User: The target is an OB domain-containing protein: MKIREIKRGMSGISVEGKIVEKSETRRVRTRYGLRSVADVTIQDDTGSIKLSLWEEKIDSVSIGDRVKVSDAYVTEFRNELQLNIPRSGNLEITEENILEL

The starting binder is a nanobody: EVQLVESGGGLVQPGGSLRLSCAASGRTFDIFRMAWYRQAPGKGRELVAGIRLTGPTHYADSVKGRFTISRDNAKNTLYLQMNSLRPEDTAVYYCAASTSRSVSLGFRDLELYDYWGQGTLVTVSS

Predicted starting complex, target first:
Amino acid sequence: MKIREIKRGMSGISVEGKIVEKSETRRVRTRYGLRSVADVTIQDDTGSIKLSLWEEKIDSVSIGDRVKVSDAYVTEFRNELQLNIPRSGNLEITEENILEL
Amino acid sequence: EVQLVESGGGLVQPGGSLRLSCAASGRTFDIFRMAWYRQAPGKGRELVAGIRLTGPTHYADSVKGRFTISRDNAKNTLYLQMNSLRPEDTAVYYCAASTSRSVSLGFRDLELYDYWGQGTLVTVSS
């Protein structure tokens, strides 16, 4: 689906976009212990949205990658929507940008 | 299928250097990620370093600043430059490759890798 179509409370959605920003990694306390998280911004021709990445996924993507997230759910923080990947979800790199070759 | 063959292992003194090679052959166009793993006697395999073939790298904390992973795309060869070697680096070193573009598994997940080499022994001893 297109990023502009995403609404709060949606789940089980698939979204594709290019990573245009990646935040610094931060450590947060969760009910599962201390975990690493970073946000990426993914963009398509209709808009952009944040995608939260946890643990090993953070270092598995780069700015310029085109990614597809599957079975995602939408949350809201300070009136900003964000995508999350549940355990059942998947993140796939569909196209790469060759940065230093 | 993909075949991986490691070379360059041997005996080296503490503080020394060694360069490992992993030649990849067969259907190598689909390889997305490669890694070096090691296994010391009596221990499980552990990640040493990983690389996406477009450049991004990852290192185990125990080897950061001492080891460098790199790849020669023209030769389909993965390298591990090991500097400032310590006795605890003694292990059989394995080359591994994955064709998966999914990032649900990271470099530390053994299930990520579809292909493994036979290993090359590195001994760091006085």
């Amino acid at each position: 689906m297109k990023i502009r179509e995403i609404k709060r409370g949606m789940s089980g959605i698939s979204v594709e976009g290019k990573i245009v920003e990646k935040s610094e990694t931060r450590r947060v306390r969760t009910r599962y212990g201390l975990r690493s998280v970073a946000d990426v911004t993914i963009q398509d021709d209709t808009g952009s949205i944040k995608l939260s990445l946890w643990e090993e996924k953070i270092d598995s993507v780069s700015i310029g990658d085109r990614v597809k997230v599957s079975d995602a759910y939408v949350t809201e923080f300070r009136n900003e929507l964000q995508l999350n990947i549940p355990r059942s979800g998947n993140l796939e790199i569909t196209e790469e940008n060759i940065l230093e070759l | 299928e993909v075949q991986l063959v490691e070379s360059g292992g041997g005996l080296v003194q503490p503080g020394g250097s060694l360069r490992l090679s992993c030649a990849a052959s067969g259907r190598t166009f689909d390889i997305f990620r490669m890694a070096w793993y090691r296994q010391a006697p009596g221990k499980g395999r552990e990640l040493v370093a990983g690389i996406r073939l477009t450049g991004p790298t990852h290192y185990a904390d125990s080897v950061k600043g001492r080891f460098t992973i790199s790849r020669d795309n023209a030769k389909n060869t993965l390298y591990l430059q090991m500097n400032s070697l310590r006795p605890e680096d003694t292990a059989v070193y394995y080359c591994a490759a994955s064709t998966s573009r999914s990032v649900s598994l990271g470099f530390r997940d053994l299930e990520l890798y579809d292909y493994w080499g036979q290993g090359t022994l590195v001994t760091v001893s006085s």

How does it sit on the target?

Model: It has no reliably predicted position, so its contacts cannot be assigned. All structures and outcomes here are computed, plausible but never measured. Each variant is compared with the baseline, the best design so far. Numbering runs sequentially along each chain and follows no antibody scheme.

User: What does R101F do in the binder's CDR3?

Model: R101F is predicted to be harmful. It trades a flexible, positive side chain for an aromatic ring, but neither version settles convincingly on the target, so contacts cannot explain the result.

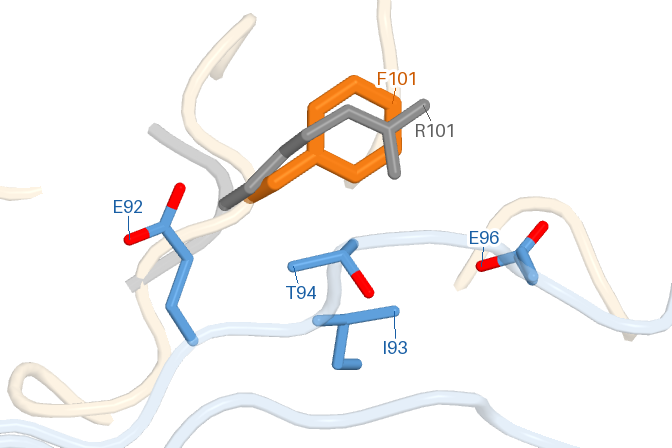
R101F, with the old side chain in gray, the new one in orange, and target E92, I93, T94 and E96 in blue. The close-ups each come from a single predicted structure, whose polar contacts are dashed; the text goes by what most predictions agree on, which may be fewer bonds.

User: What about F32L with R33K, in CDR1?

Model: Predicted affinity is lower. The mutations preserve hydrophobic character and positive charge, respectively, while changing side-chain shape. The binder's placement stays uncertain, and neither can be blamed individually.

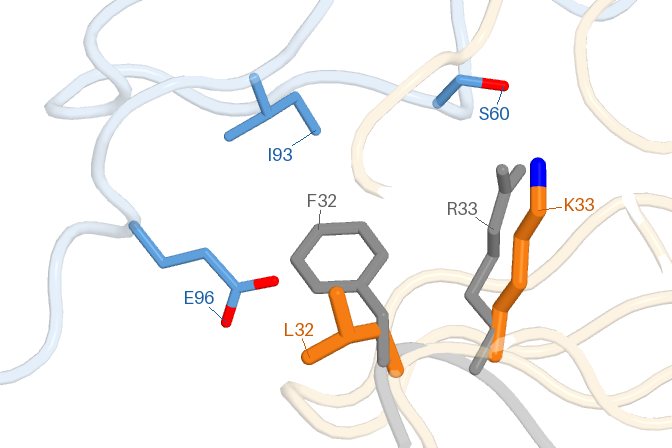
F32L and R33K, with target S60, I93 and E96.

User: And S104N, in CDR3?

Model: S104N is predicted to be very helpful and enters the baseline. The previously unplaced binder now adopts a definite position. Its N104 hydrogen-bonds to the backbone of target G89 and L91, and also to N90, against which it packs. Asparagine reaches farther than serine, and its amide offers separate donor and acceptor groups, which probably suits the exposed backbone where this target loop becomes a strand.

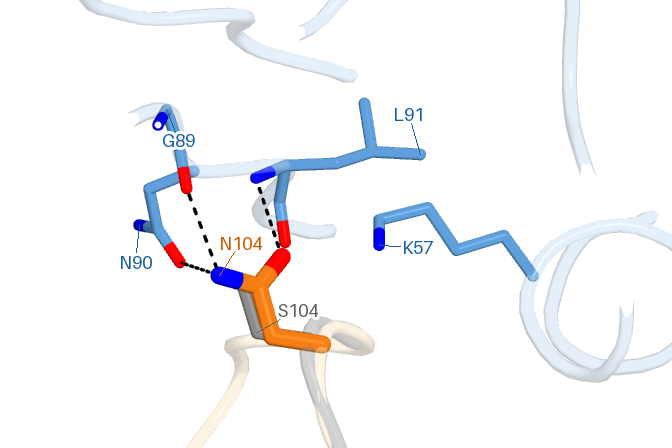
S104N, with target K57, G89, N90 and L91.

User: How does S102E fare in the same loop?

Model: Predicted affinity is much lower. Binder S102 hydrogen-bonds to target N90, whereas with glutamate the whole binding arrangement becomes uncertain. A longer, charged side chain may fit poorly where a small hydroxyl sits.

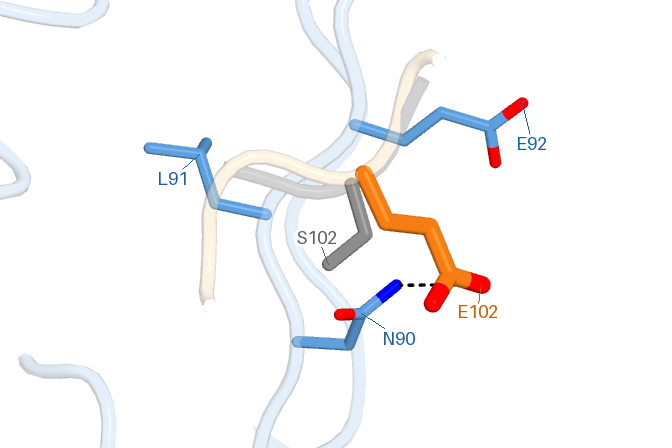
S102E, with target N90, L91 and E92.

User: What if F32N is combined with S102R?

Model: The pair is predicted to be very harmful. In the baseline, binder F32 rests against target I93 and E96, and S102 bonds to target N90; the variant has no dependable placement. Losing the ring, crowding position 102, or both could be responsible.

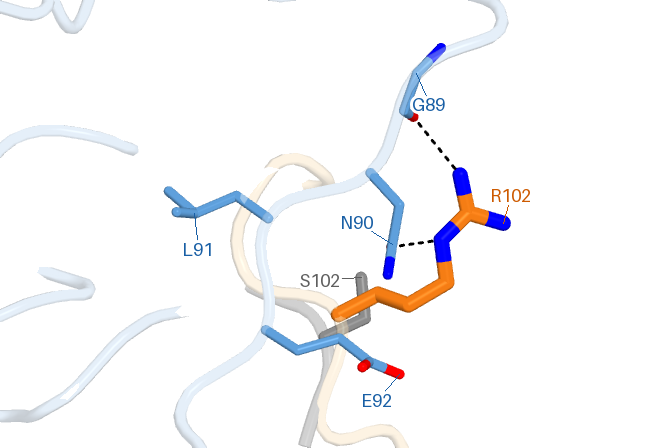
S102R, with target G89, N90, L91 and E92.

User: What about T54L in CDR2 with D109S in CDR3?

Model: Predicted affinity is higher, and both join N104 in the baseline. Binder L54 gives up threonine's side-chain hydrogen bond to target E96, keeps the backbone bond and packing there, and reaches target I98. Binder D109 lies near the similarly negative target E56, which S109 only grazes. Binder R52 also gains packing against target I93. Added hydrophobic contact and relief of repulsion are both plausible causes, and this variant cannot separate them.

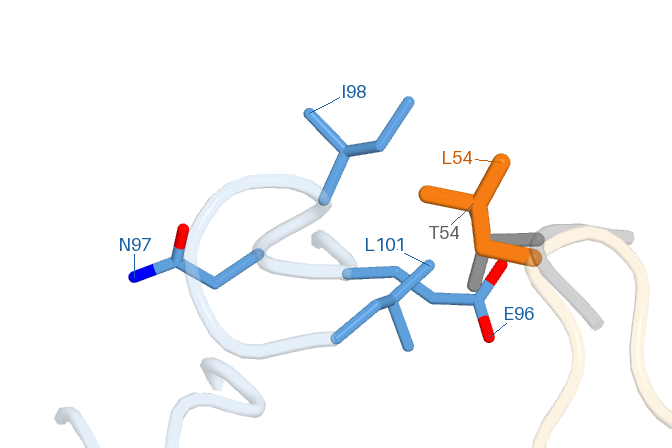
T54L, with target E96, N97, I98 and L101.

User: What happens with R52L, in CDR2?

Model: R52L is predicted to be strongly harmful. Binder R52 forms salt bridges with target D65 and E96, hydrogen-bonds to the S60 backbone, and lies against I93 and E96. With leucine, the binder cannot be placed reliably. This acidic patch probably needs a charged hydrogen-bond donor, which leucine cannot supply.

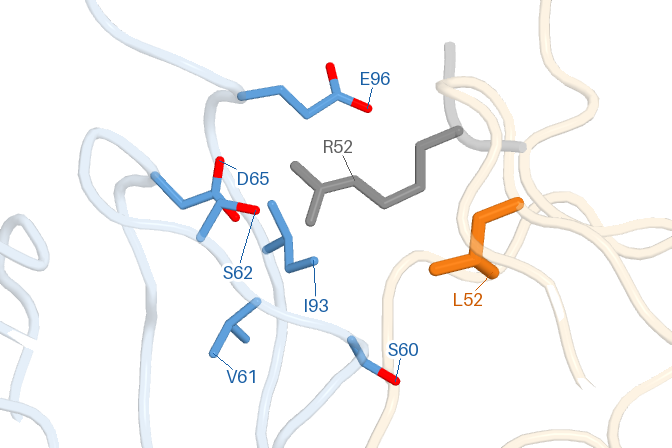
R52L, with target S60, D65, I93 and E96.

User: And R52Q together with S102G?

Model: Predicted affinity is far lower, and no clear binding position remains. Glutamine is polar but cannot reproduce the salt bridges to target D65 and E96. Glycine removes the hydroxyl that bonds to target N90 and may loosen CDR3. Either change could contribute.

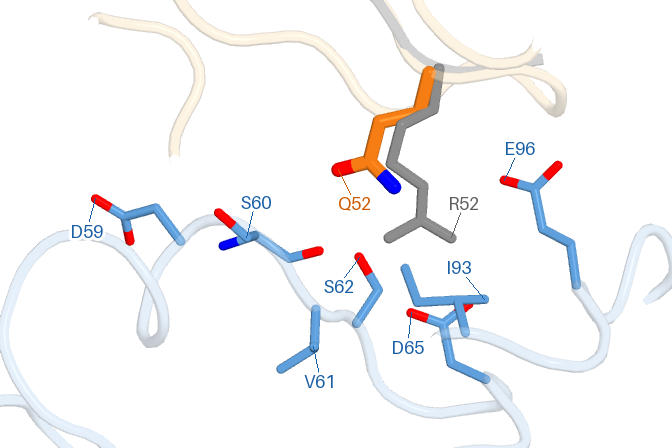
R52Q, laid onto the earlier design's pose, with target S60, D65, I93 and E96.

User: How about tyrosine at both positions, R52Y and S102Y?

Model: This combination is also predicted to be very harmful. The baseline's salt bridges and its S102 bond to target N90 give way to an unresolved interface. Tyrosine carries a hydroxyl, but on a bulky, neutral ring, so it may substitute poorly for arginine's charge, serine's compactness, or both.

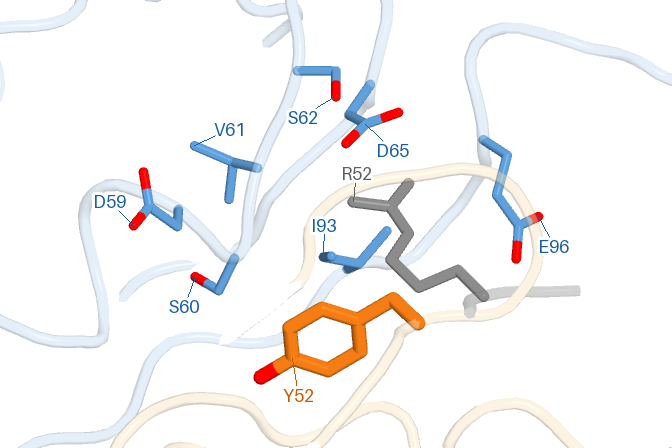
R52Y, with target S60, D65, I93 and E96.

User: What does L53Y do in CDR2?

Model: L53Y is predicted to be harmless, with about the same result, so the baseline keeps leucine. Either residue only brushes target E96. Position 53 seems to tolerate a larger side chain because it takes little part in the interface.

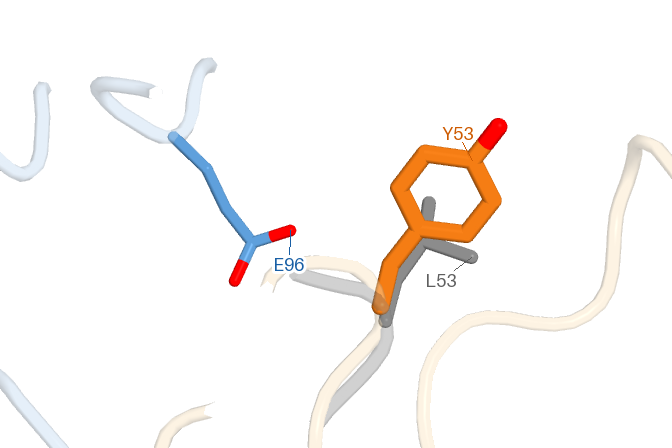
L53Y, with target E96.

User: And N104T, in CDR3?

Model: Predicted affinity is lower with threonine. It retains hydrogen bonds to target N90 and the L91 backbone, but loses asparagine's bond to the G89 backbone and its packing against N90. Like serine, threonine is probably too short to span this site fully.

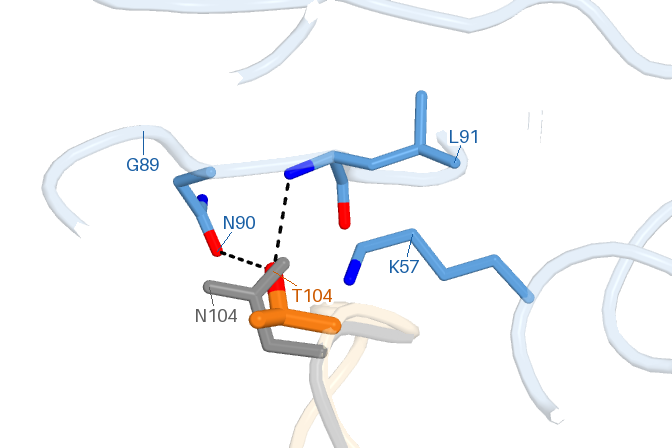
N104T, with target K57, G89, N90 and L91.

User: What is the effect of R101Y?

Model: It is predicted to be harmful. Binder R101 hydrogen-bonds to the backbone of target I93 through its own backbone and its side chain. Tyrosine keeps only the backbone pairing. The lost bond may matter, or a rigid ring may suit this strand edge less well than a flexible, positive side chain.

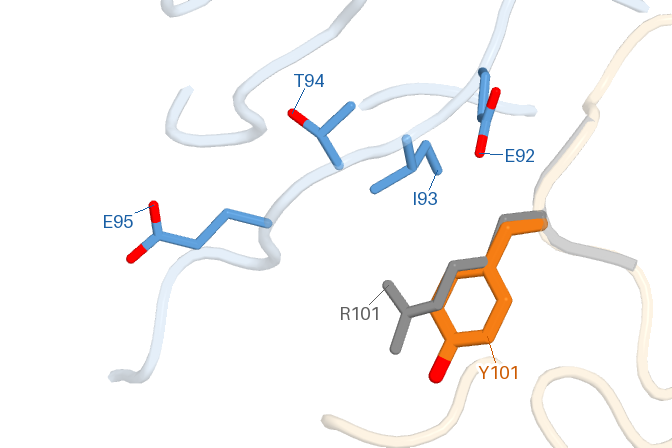
R101Y, with target E92, I93, T94 and E95.

User: What about R52K with L53M?

Model: Predicted affinity is lower. Binder K52 keeps the salt bridge to target D65, the bond to the S60 backbone and the packing against E96, and adds a hydrogen bond to S62. However, it loses the E96 salt bridge and the I93 packing. Binder M53 gains a backbone hydrogen bond to target E96, which L53 hardly reaches. Lysine's compact tip may bridge the acids less well than arginine's broad guanidinium, though methionine's share is unknown.

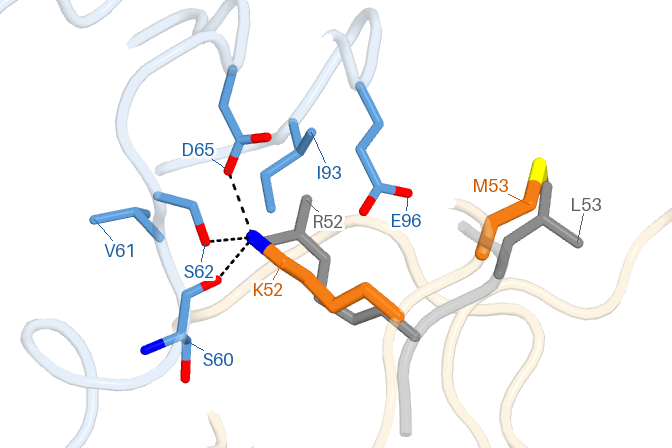
R52K and L53M, with target S60, S62, D65, I93 and E96.

User: How does R101Q compare with the baseline?

Model: R101Q is predicted to be harmful. Glutamine makes the same kinds of hydrogen bond to target I93 as arginine, so the contacts do not explain the result. Phenylalanine, tyrosine and glutamine all remove a positive charge, which might matter beside this acidic stretch of the target.

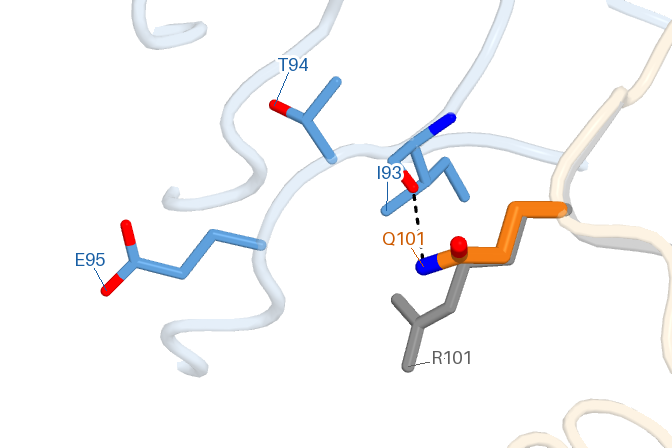
R101Q, with target I93, T94 and E95.

User: What does F107W do in CDR3?

Model: F107W is predicted to be helpful and is carried into the baseline. Binder F107 only skims target E56, whereas W107 hydrogen-bonds to the backbone of D59 in the same helical segment. Tryptophan's ring NH is a donor that phenylalanine lacks, a likely reason for the gain. Elsewhere, binder R33 gains a hydrogen bond to target S60 and binder V103 packs against target V61, while binder R52 loses its packing against target I93.

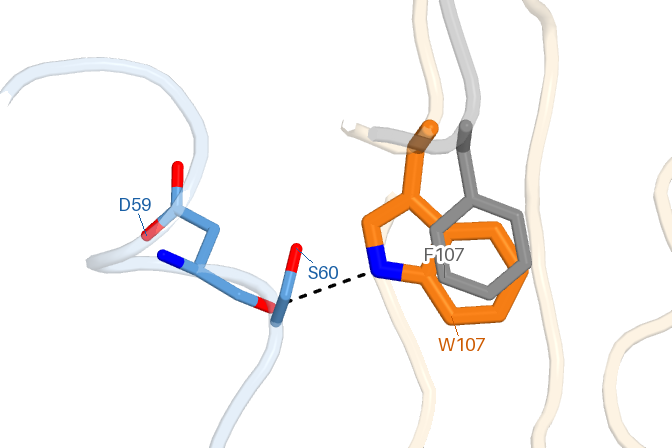
F107W, with target D59 and S60.

User: And F32H, in CDR1?

Model: Predicted affinity is much lower. Binder F32 packs against target I93 and E96, but histidine makes only glancing contact with E96. Binder R52 regains its packing against I93 yet loses its E96 salt bridge, and binder V103 loses its packing against target V61. The smaller, more polar ring seems to fill this site poorly and unsettle neighboring contacts.

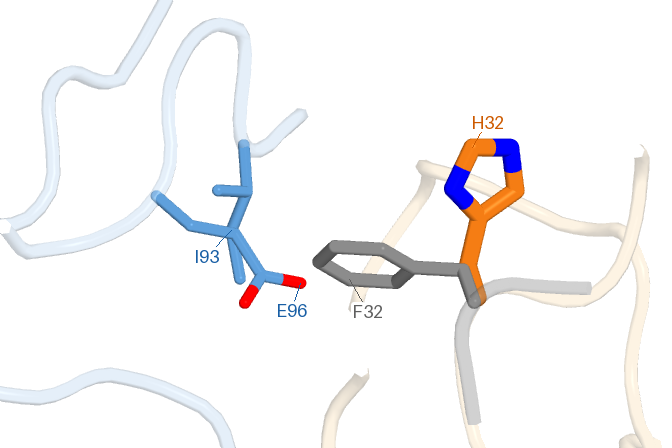
F32H, with target I93 and E96.

User: What happens with S102N?

Model: S102N is predicted to be harmful. Asparagine still hydrogen-bonds to target N90, but binder R33 loses its bond to target S60, and binder V103 no longer rests against target V61. Accommodating the larger side chain may shift the binder enough to disturb contacts farther away.

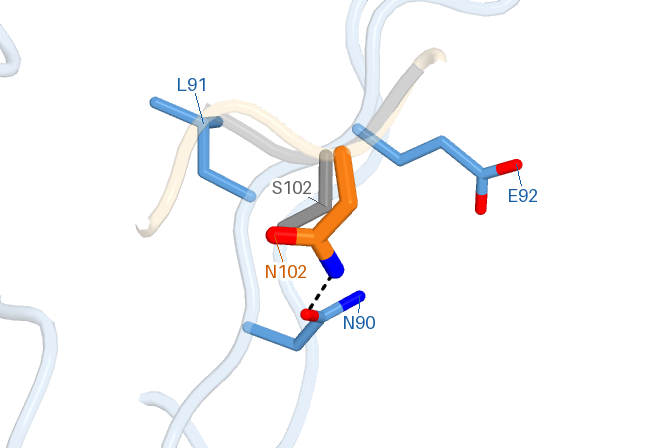
S102N, with target N90, L91 and E92.

User: What about F32L with S102T?

Model: Predicted affinity is far lower. Binder L32 loses the ring's packing against target I93 and scarcely meets E96. Binder T102 keeps the bond to target N90 and also bonds to the L91 backbone. Binder R52 and W107 gain packing against target E96 and D59, respectively, but R33 and R52 lose their bonds to target S60, and V103 loses its packing against target V61. The F32H result makes the missing phenyl ring a reasonable suspect, although threonine may contribute too.

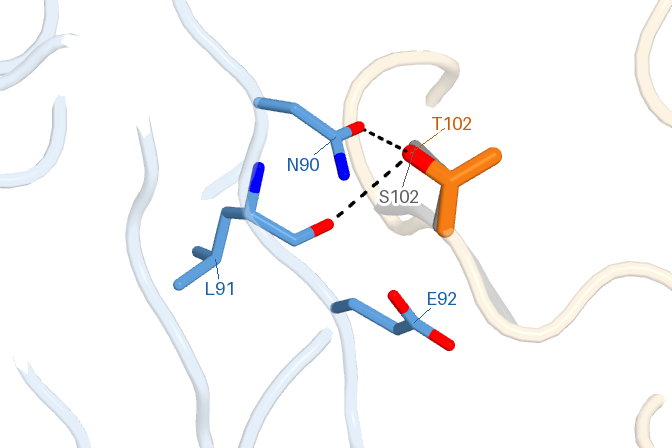
S102T, with target N90, L91 and E92.

User: Which design is best overall?

Model: It is the baseline carrying T54L, S104N, F107W and D109S. Its predicted affinity is much higher than the starting design's, and its interface is modelled with confidence.

Its sequence is: EVQLVESGGGLVQPGGSLRLSCAASGRTFDIFRMAWYRQAPGKGRELVAGIRLLGPTHYADSVKGRFTISRDNAKNTLYLQMNSLRPEDTAVYYCAASTSRSVNLGWRSLELYDYWGQGTLVTVSS

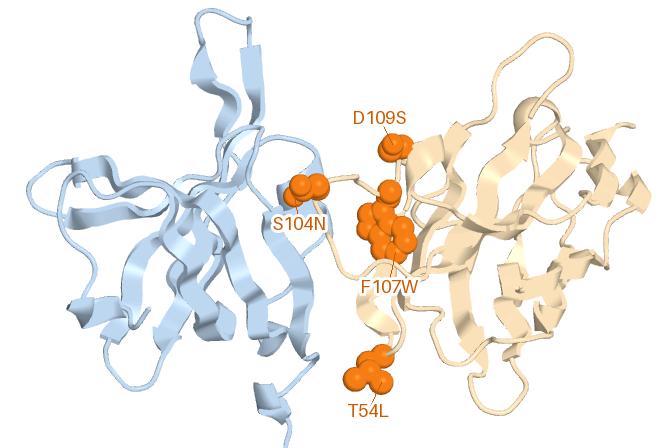
The whole final complex, with the target in pale blue, the binder in pale orange, and the side chains changed by T54L, S104N, F107W and D109S as orange spheres.

User: What does this target want from a binder?

Model: The predictions favor a CDR3 that pairs with the target's strand, with the backbones of binder R101 and V103 bonding to target I93 and L91. Along that stretch they favor arginine at 101, a small serine at 102 facing target N90, and asparagine at 104 to reach target G89 through L91. Binder V103 supplies nonpolar packing against target S60, V61, L91 and I93, though no variant tests it.

In the other loops, they favor phenylalanine at 32 against target I93 and E96, and arginine at 52 to bridge target D65 and E96. At the target's helix, they favor tryptophan at 107 as a donor to the D59 backbone, with binder H58 against D59 and binder R33 bonding to target S60. Leucine at 54 and serine at 109 are supported only as a pair, while position 53 tolerates tyrosine.

The predictions argue against smaller or more polar residues at 32, replacing arginine at 52 or 101, enlarging 102, shortening 104, and possibly placing an acid near target E56. They also suggest judging each new hydrogen bond alongside whatever the rest of the interface loses.